Scientist: The target is an ATP-binding protein from Acidimicrobiia: MSGVANHTIEIEIPPRPDYVSLVRVVVAAAAELDPSLEPPRVDDLRVAVSEATTNAIQAHIRSGCTRPVRVSCQRSGGQVSVVVSDEGPGFDADALLQATPSDTPVRLGRESGMGISIMRALADESSIDSGPHGTDVHLRFEQP

The starting antibody Fv, numbered sequentially along each chain, is: VH: EVQLQESGAELMKPGASVKISCKATGYSLFWHINEWIKQRPGHSLEWIGEIRHLFGKTYYNEKVKGKVTFTADASSNTAYMQLSSLTSEDSAVYYCARNNIDGSYWGQGTTLTVSS VL: DIELTQSPATLSVTPGDSVSLSCRASQSVQKELHWYQQKSHESPRLLIKYASSRMSGIPSRFSGSGSGTDFTLSINSVETEDFGVYFCQQGGDYPLTFGGGTKLDIK

Colleague: The structures and binding changes discussed here are a computational model's predictions, not observations.

Scientist: The first trial puts leucine in place of heavy His32, which hydrogen-bonds to target Ser127. What is the predicted effect on binding?

Colleague: Neutral, so the starting design remains the parent, the best so far. Leucine only grazes target Ser127 and Asp129, but the pose shifts and heavy Arg98 engages both, which may compensate.

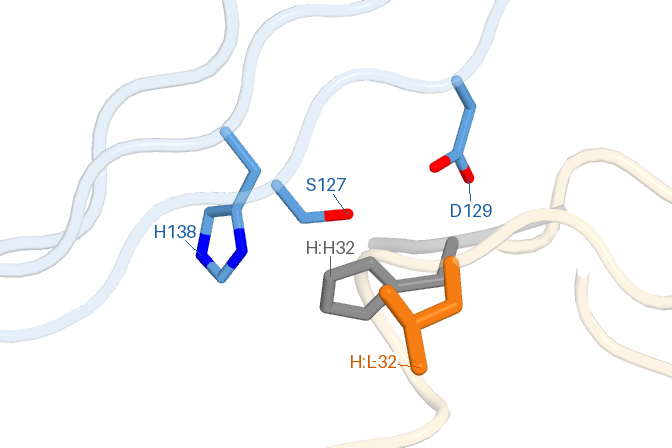
Leucine (orange) in place of heavy His32 (gray), with target Ser127, Asp129 and His138 in blue. Dashes in these pictures mark polar contacts in a single prediction; the text follows the consensus of the predictions, so the two can differ.

Scientist: Next come tyrosines in place of heavy Asn100 and Ile101. The asparagine meets target Ile128 and hydrogen-bonds to Asp129; the isoleucine lies against target Phe91, Leu96 and Ile128. How does this rank?

Colleague: Far below the parent in predicted binding. Heavy Tyr101 keeps its neighbours and adds a backbone hydrogen bond, while Tyr100 trades its partners for target Ser127. Two large rings may be too bulky here.

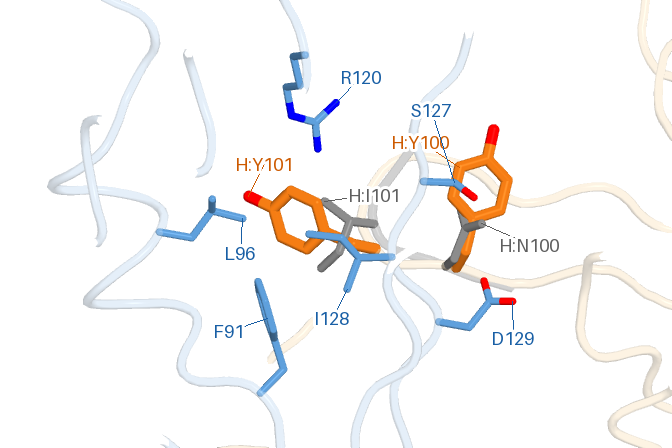
Tyrosines in place of heavy Asn100 and Ile101, with target Phe91, Leu96, Ile128 and Asp129.

Scientist: Is binding likely reinforced by isoleucine in place of heavy Phe55, which covers target Arg70, Ser72 and Ser85, plus glutamate in place of light Asp93, which grazes target Pro132?

Colleague: No, it is predicted to be undermined. Isoleucine meets target Arg70 and Glu87 but leaves both serines, while the light-chain contact is unchanged. I suspect the lost ring, though the edits come together.

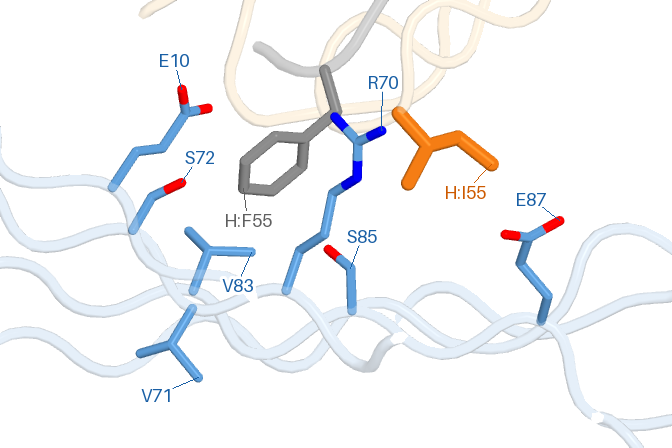
Isoleucine in place of heavy Phe55, with target Arg70, Ser72, Ser85 and Glu87.

Scientist: Does valine in place of heavy Ile101, against target Phe91, Leu96 and Ile128, disrupt association?

Colleague: No, predicted association is promoted, and this becomes the parent. Valine keeps those hydrophobic contacts and adds a backbone-to-backbone hydrogen bond with target Ile128. Tyrosine makes that bond too, so a compact fit may also matter.

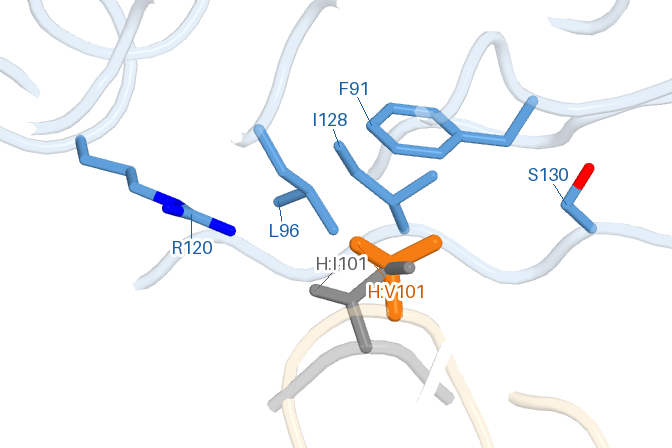
Valine in place of heavy Ile101, with target Phe91, Leu96 and Ile128.

Scientist: Now take glutamate in place of heavy Ser28, which has no stable contact, and tryptophan in place of heavy Phe55, over target Arg70, Ser72 and Ser85. What is the effect?

Colleague: Positive, by prediction, and both edits carry forward. Tryptophan covers the same strand residues and hydrogen-bonds to target Ser85. The glutamate finds no partner, so the larger ring with its hydrogen-bond donor seems the likelier contributor, though it is not tested alone.

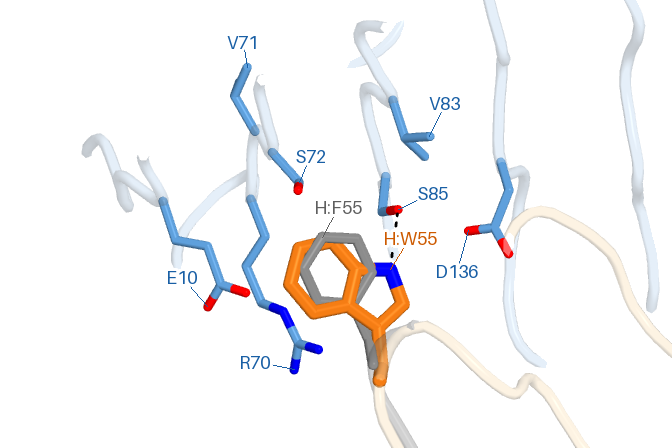
Tryptophan in place of heavy Phe55, with target Arg70, Ser72 and Ser85.

Scientist: Another trial puts glutamate in place of heavy Lys57, now without a steady partner. It also has asparagine in place of light Glu32, which grazes target Phe91, and threonine and asparagine in place of light Gly91 and Gly92, which graze target Pro132. Where does it rank?

Colleague: Above the parent in predicted binding, so all four edits stay. Heavy Glu57 forms a salt bridge with target Arg70, while the edited light residues touch little or nothing. Elsewhere, heavy Asp102 gains a hydrogen bond to the backbone of target Ile128. Matching the arginine's charge plausibly helps, but no edit is isolated.

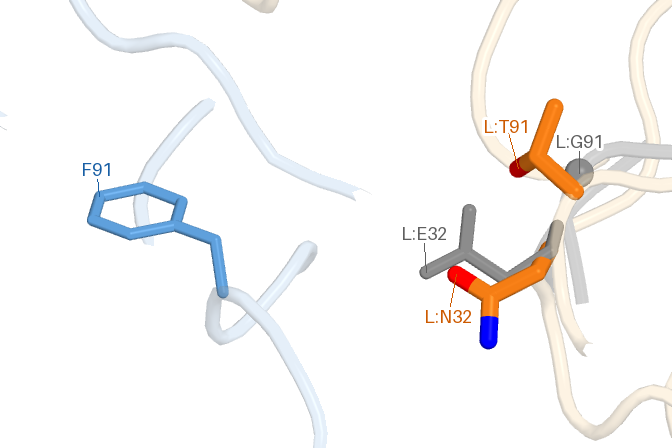
Threonine in place of light Gly91 and asparagine in place of light Glu32, with target Phe91.

Scientist: Heavy Trp31 rests on target Gln74, Ser81, Val83 and His138. Is leucine in its place likely to reinforce binding?

Colleague: No, predicted binding is left as is, and the parent stays. Leucine loses that packing, but its backbone hydrogen-bonds to target His138, perhaps offsetting the loss.

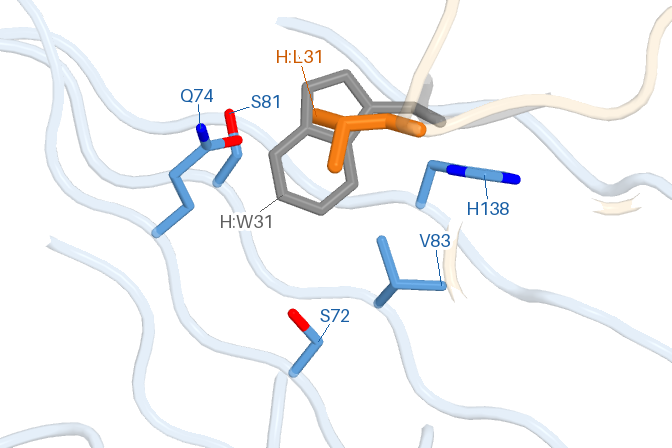
Leucine in place of heavy Trp31, with target Gln74, Ser81, Val83 and His138.

Scientist: Combine that leucine with serine in place of heavy Ile33, which contacts target Asp129 and His133. Add tyrosine in place of light Asn92, which grazes target Pro132, and phenylalanine in place of light Tyr94, which lies against target Pro132 and His133. Is association disrupted?

Colleague: No, modelled association is unaffected, and the parent stays. Phenylalanine preserves the ring contacts, while the serine and new tyrosine only brush the target. A new hydrogen bond from heavy Glu50 to target His133 may compensate.

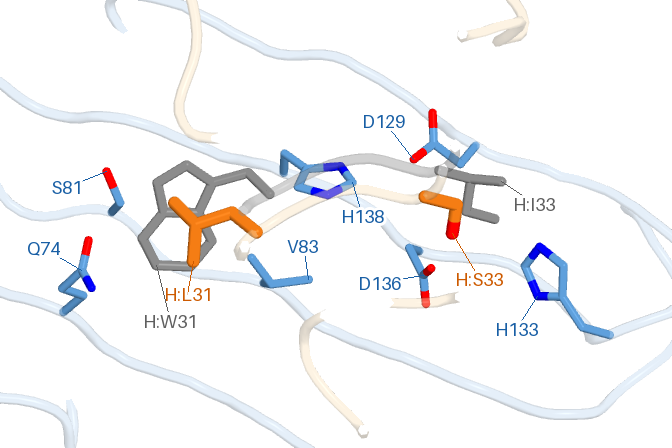
Leucine and serine in place of heavy Trp31 and Ile33, with target Asp129, His133 and His138.

Scientist: What is the effect of leucine in place of light Arg54, which has no lasting target contact?

Colleague: Neutral in the prediction, so it is not kept. Leucine has none either, which probably explains it.

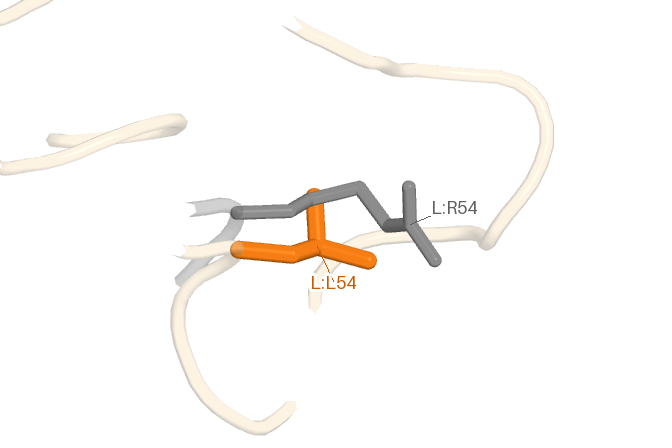
Leucine in place of light Arg54, with no target residue close enough to draw.

Scientist: Heavy Arg52 forms a salt bridge with target Asp136, touches His133 and sits near the like-charged Arg70. Heavy Asp102 pairs with target Arg120 and the Ile128 backbone. How do valine and asparagine in their respective places rank, alongside serine and asparagine in place of light Asn92 and Asp93, both grazing target Pro132?

Colleague: Far below the parent in predicted binding. No reliable pose emerges, so new contacts cannot be read. Removing the charges behind two salt bridges is a plausible cause.

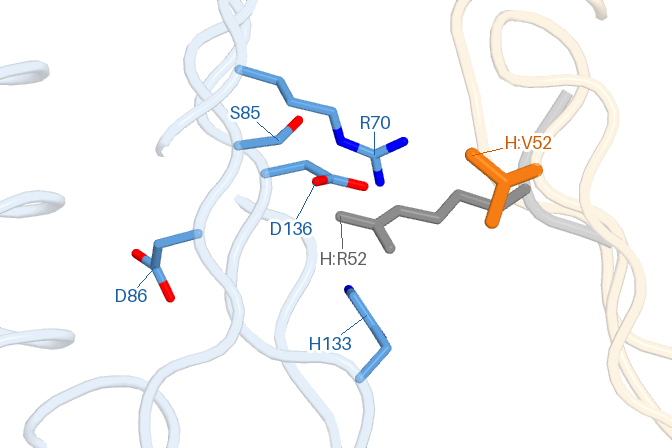
Valine in place of heavy Arg52, laid onto the parent's pose, with target Arg70, His133 and Asp136.

Scientist: Is binding likely reinforced by lysine in place of heavy Trp31, on the patch around target Val83, and asparagine in place of heavy Arg52, the partner of target Asp136?

Colleague: No, it is predicted to be severely undermined. The pose shifts, neither new residue holds a contact, and neighbouring contacts disappear. Again, the missing arginine salt bridge may be responsible.

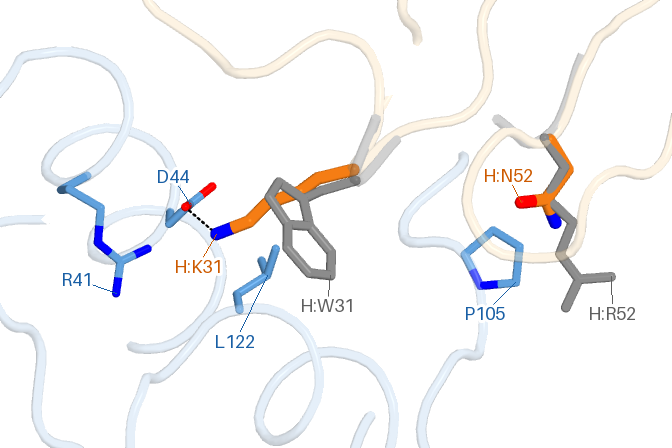
Lysine and asparagine in place of heavy Trp31 and Arg52, with the parent laid onto the new pose beside target Arg41, Asp44, Pro105 and Leu122.

Scientist: Does serine alone in place of heavy Ile33, against target Asp129 and His133, disrupt association?

Colleague: No, computed association is unaffected, and the parent stays. Serine gives up the packing but hydrogen-bonds through its backbone to target Asp129, possibly an even trade.

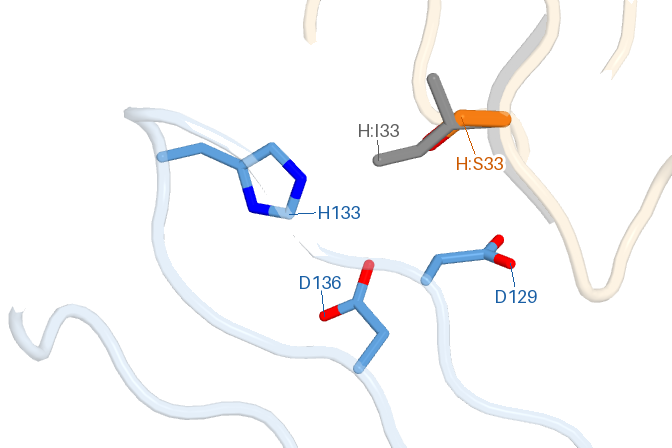
Serine in place of heavy Ile33, with target Asp129, His133 and Asp136.

Scientist: Consider tyrosine in place of heavy His32, bonded to target Ser127, and glutamine in place of heavy Tyr59, grazing target His133. With them come tyrosine in place of light Ser53, which lacks a partner, and leucine in place of light Tyr94, against target Pro132 and His133. What is the effect?

Colleague: Strongly negative, as modelled. Heavy Tyr32 switches to target His138 and light Tyr53 reaches target Leu96 and Leu97, but the glutamine and leucine both lose target His133. That loss may outweigh the gains, though the contacts single out no edit.

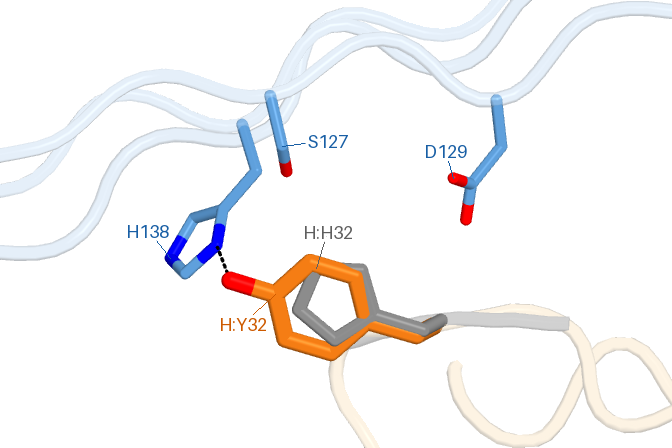
Tyrosine in place of heavy His32, with target Ser127, Asp129 and His138.

Scientist: Take phenylalanine in place of heavy Trp55, which covers target Glu10, Arg70, Ser72 and Ser85, and glutamate in place of heavy Asp102, paired with target Arg120. Add serine in place of light Tyr50, on target Ala93, and phenylalanine in place of light Tyr94, on target Pro132 and His133. How does that rank?

Colleague: Below the parent in predicted binding. Glutamate keeps the salt bridge, but heavy Phe55 covers less and lacks the hydrogen bond to target Ser85, and the edited light residues let go of target Ala93 and His133. These losses probably add up.

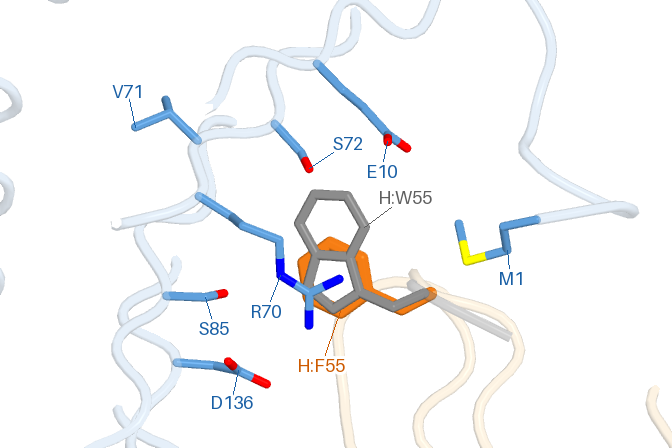
Phenylalanine in place of heavy Trp55, with target Glu10, Arg70, Ser72 and Ser85.

Scientist: Is binding likely reinforced by leucine in place of heavy Trp31, on the target's Val83 patch, with alanine in place of light Asp93, grazing target Pro132?

Colleague: No, it is expected to stay as is, and the parent remains. Leucine's backbone again bonds to target His138, and alanine still brushes the proline, suggesting that this light-chain charge contributes little.

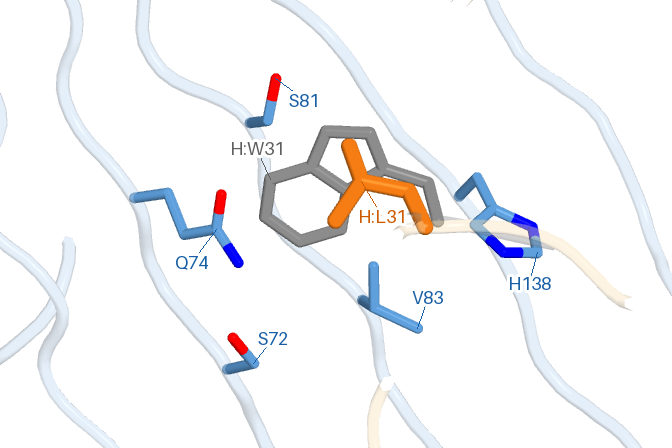
Leucine in place of heavy Trp31, with target Gln74, Val83 and His138.

Scientist: Do lysine in place of heavy Trp31, on that same patch, and asparagine in place of heavy Ile33, against target Asp129 and His133, disrupt association?

Colleague: No, predicted association is unaffected, and the parent stays. Lysine hydrogen-bonds to target Gln74 and Ser81, and asparagine to target His133, so polar contacts seem able to replace packing. This also points to losing heavy Arg52 as the trouble in the earlier lysine trial.

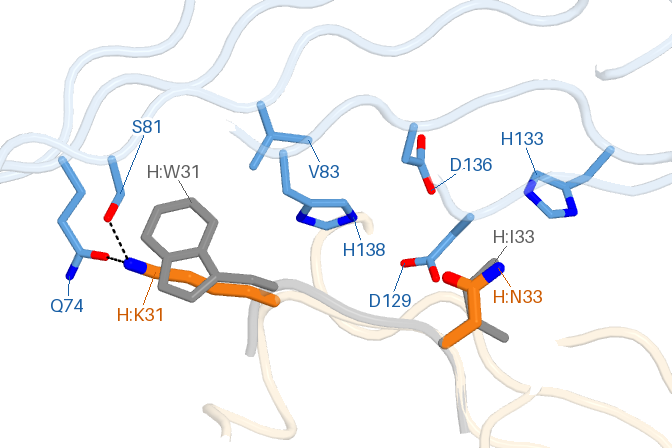
Lysine and asparagine in place of heavy Trp31 and Ile33, with target Gln74, Ser81, Asp129 and His133.

Scientist: Which design is best overall?

Colleague: The one carrying heavy Glu28, Trp55, Glu57 and Val101 with light Asn32, Thr91 and Asn92. It has a confidently modelled interface and is predicted to bind far better than the start: VH: EVQLQESGAELMKPGASVKISCKATGYELFWHINEWIKQRPGHSLEWIGEIRHLWGETYYNEKVKGKVTFTADASSNTAYMQLSSLTSEDSAVYYCARNNVDGSYWGQGTTLTVSS VL: DIELTQSPATLSVTPGDSVSLSCRASQSVQKNLHWYQQKSHESPRLLIKYASSRMSGIPSRFSGSGSGTDFTLSINSVETEDFGVYFCQQTNDYPLTFGGGTKLDIK

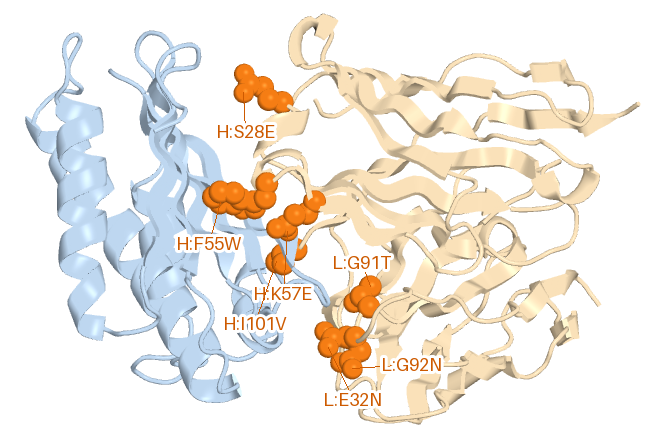
The final complex, with the target pale blue, the binder pale orange and side chains that differ from the start as orange spheres.

Scientist: So what does this target want from a binder?

Colleague: The predictions favor compact, hydrophobic valine at heavy 101 against target Phe91, Leu96 and Ile128. Judging from combined edits, they also favor a broad, hydrogen-bonding ring at heavy 55, an aromatic at light 94 beside target Pro132 and His133, and matched charges: heavy Arg52, Glu57 and Asp102 facing target Asp136, Arg70 and Arg120, respectively. Heavy 31 and 33 tolerate varied side chains. The predictions argue against removing heavy Arg52, losing the ring at heavy 55, or putting large rings at heavy 100 and 101 together.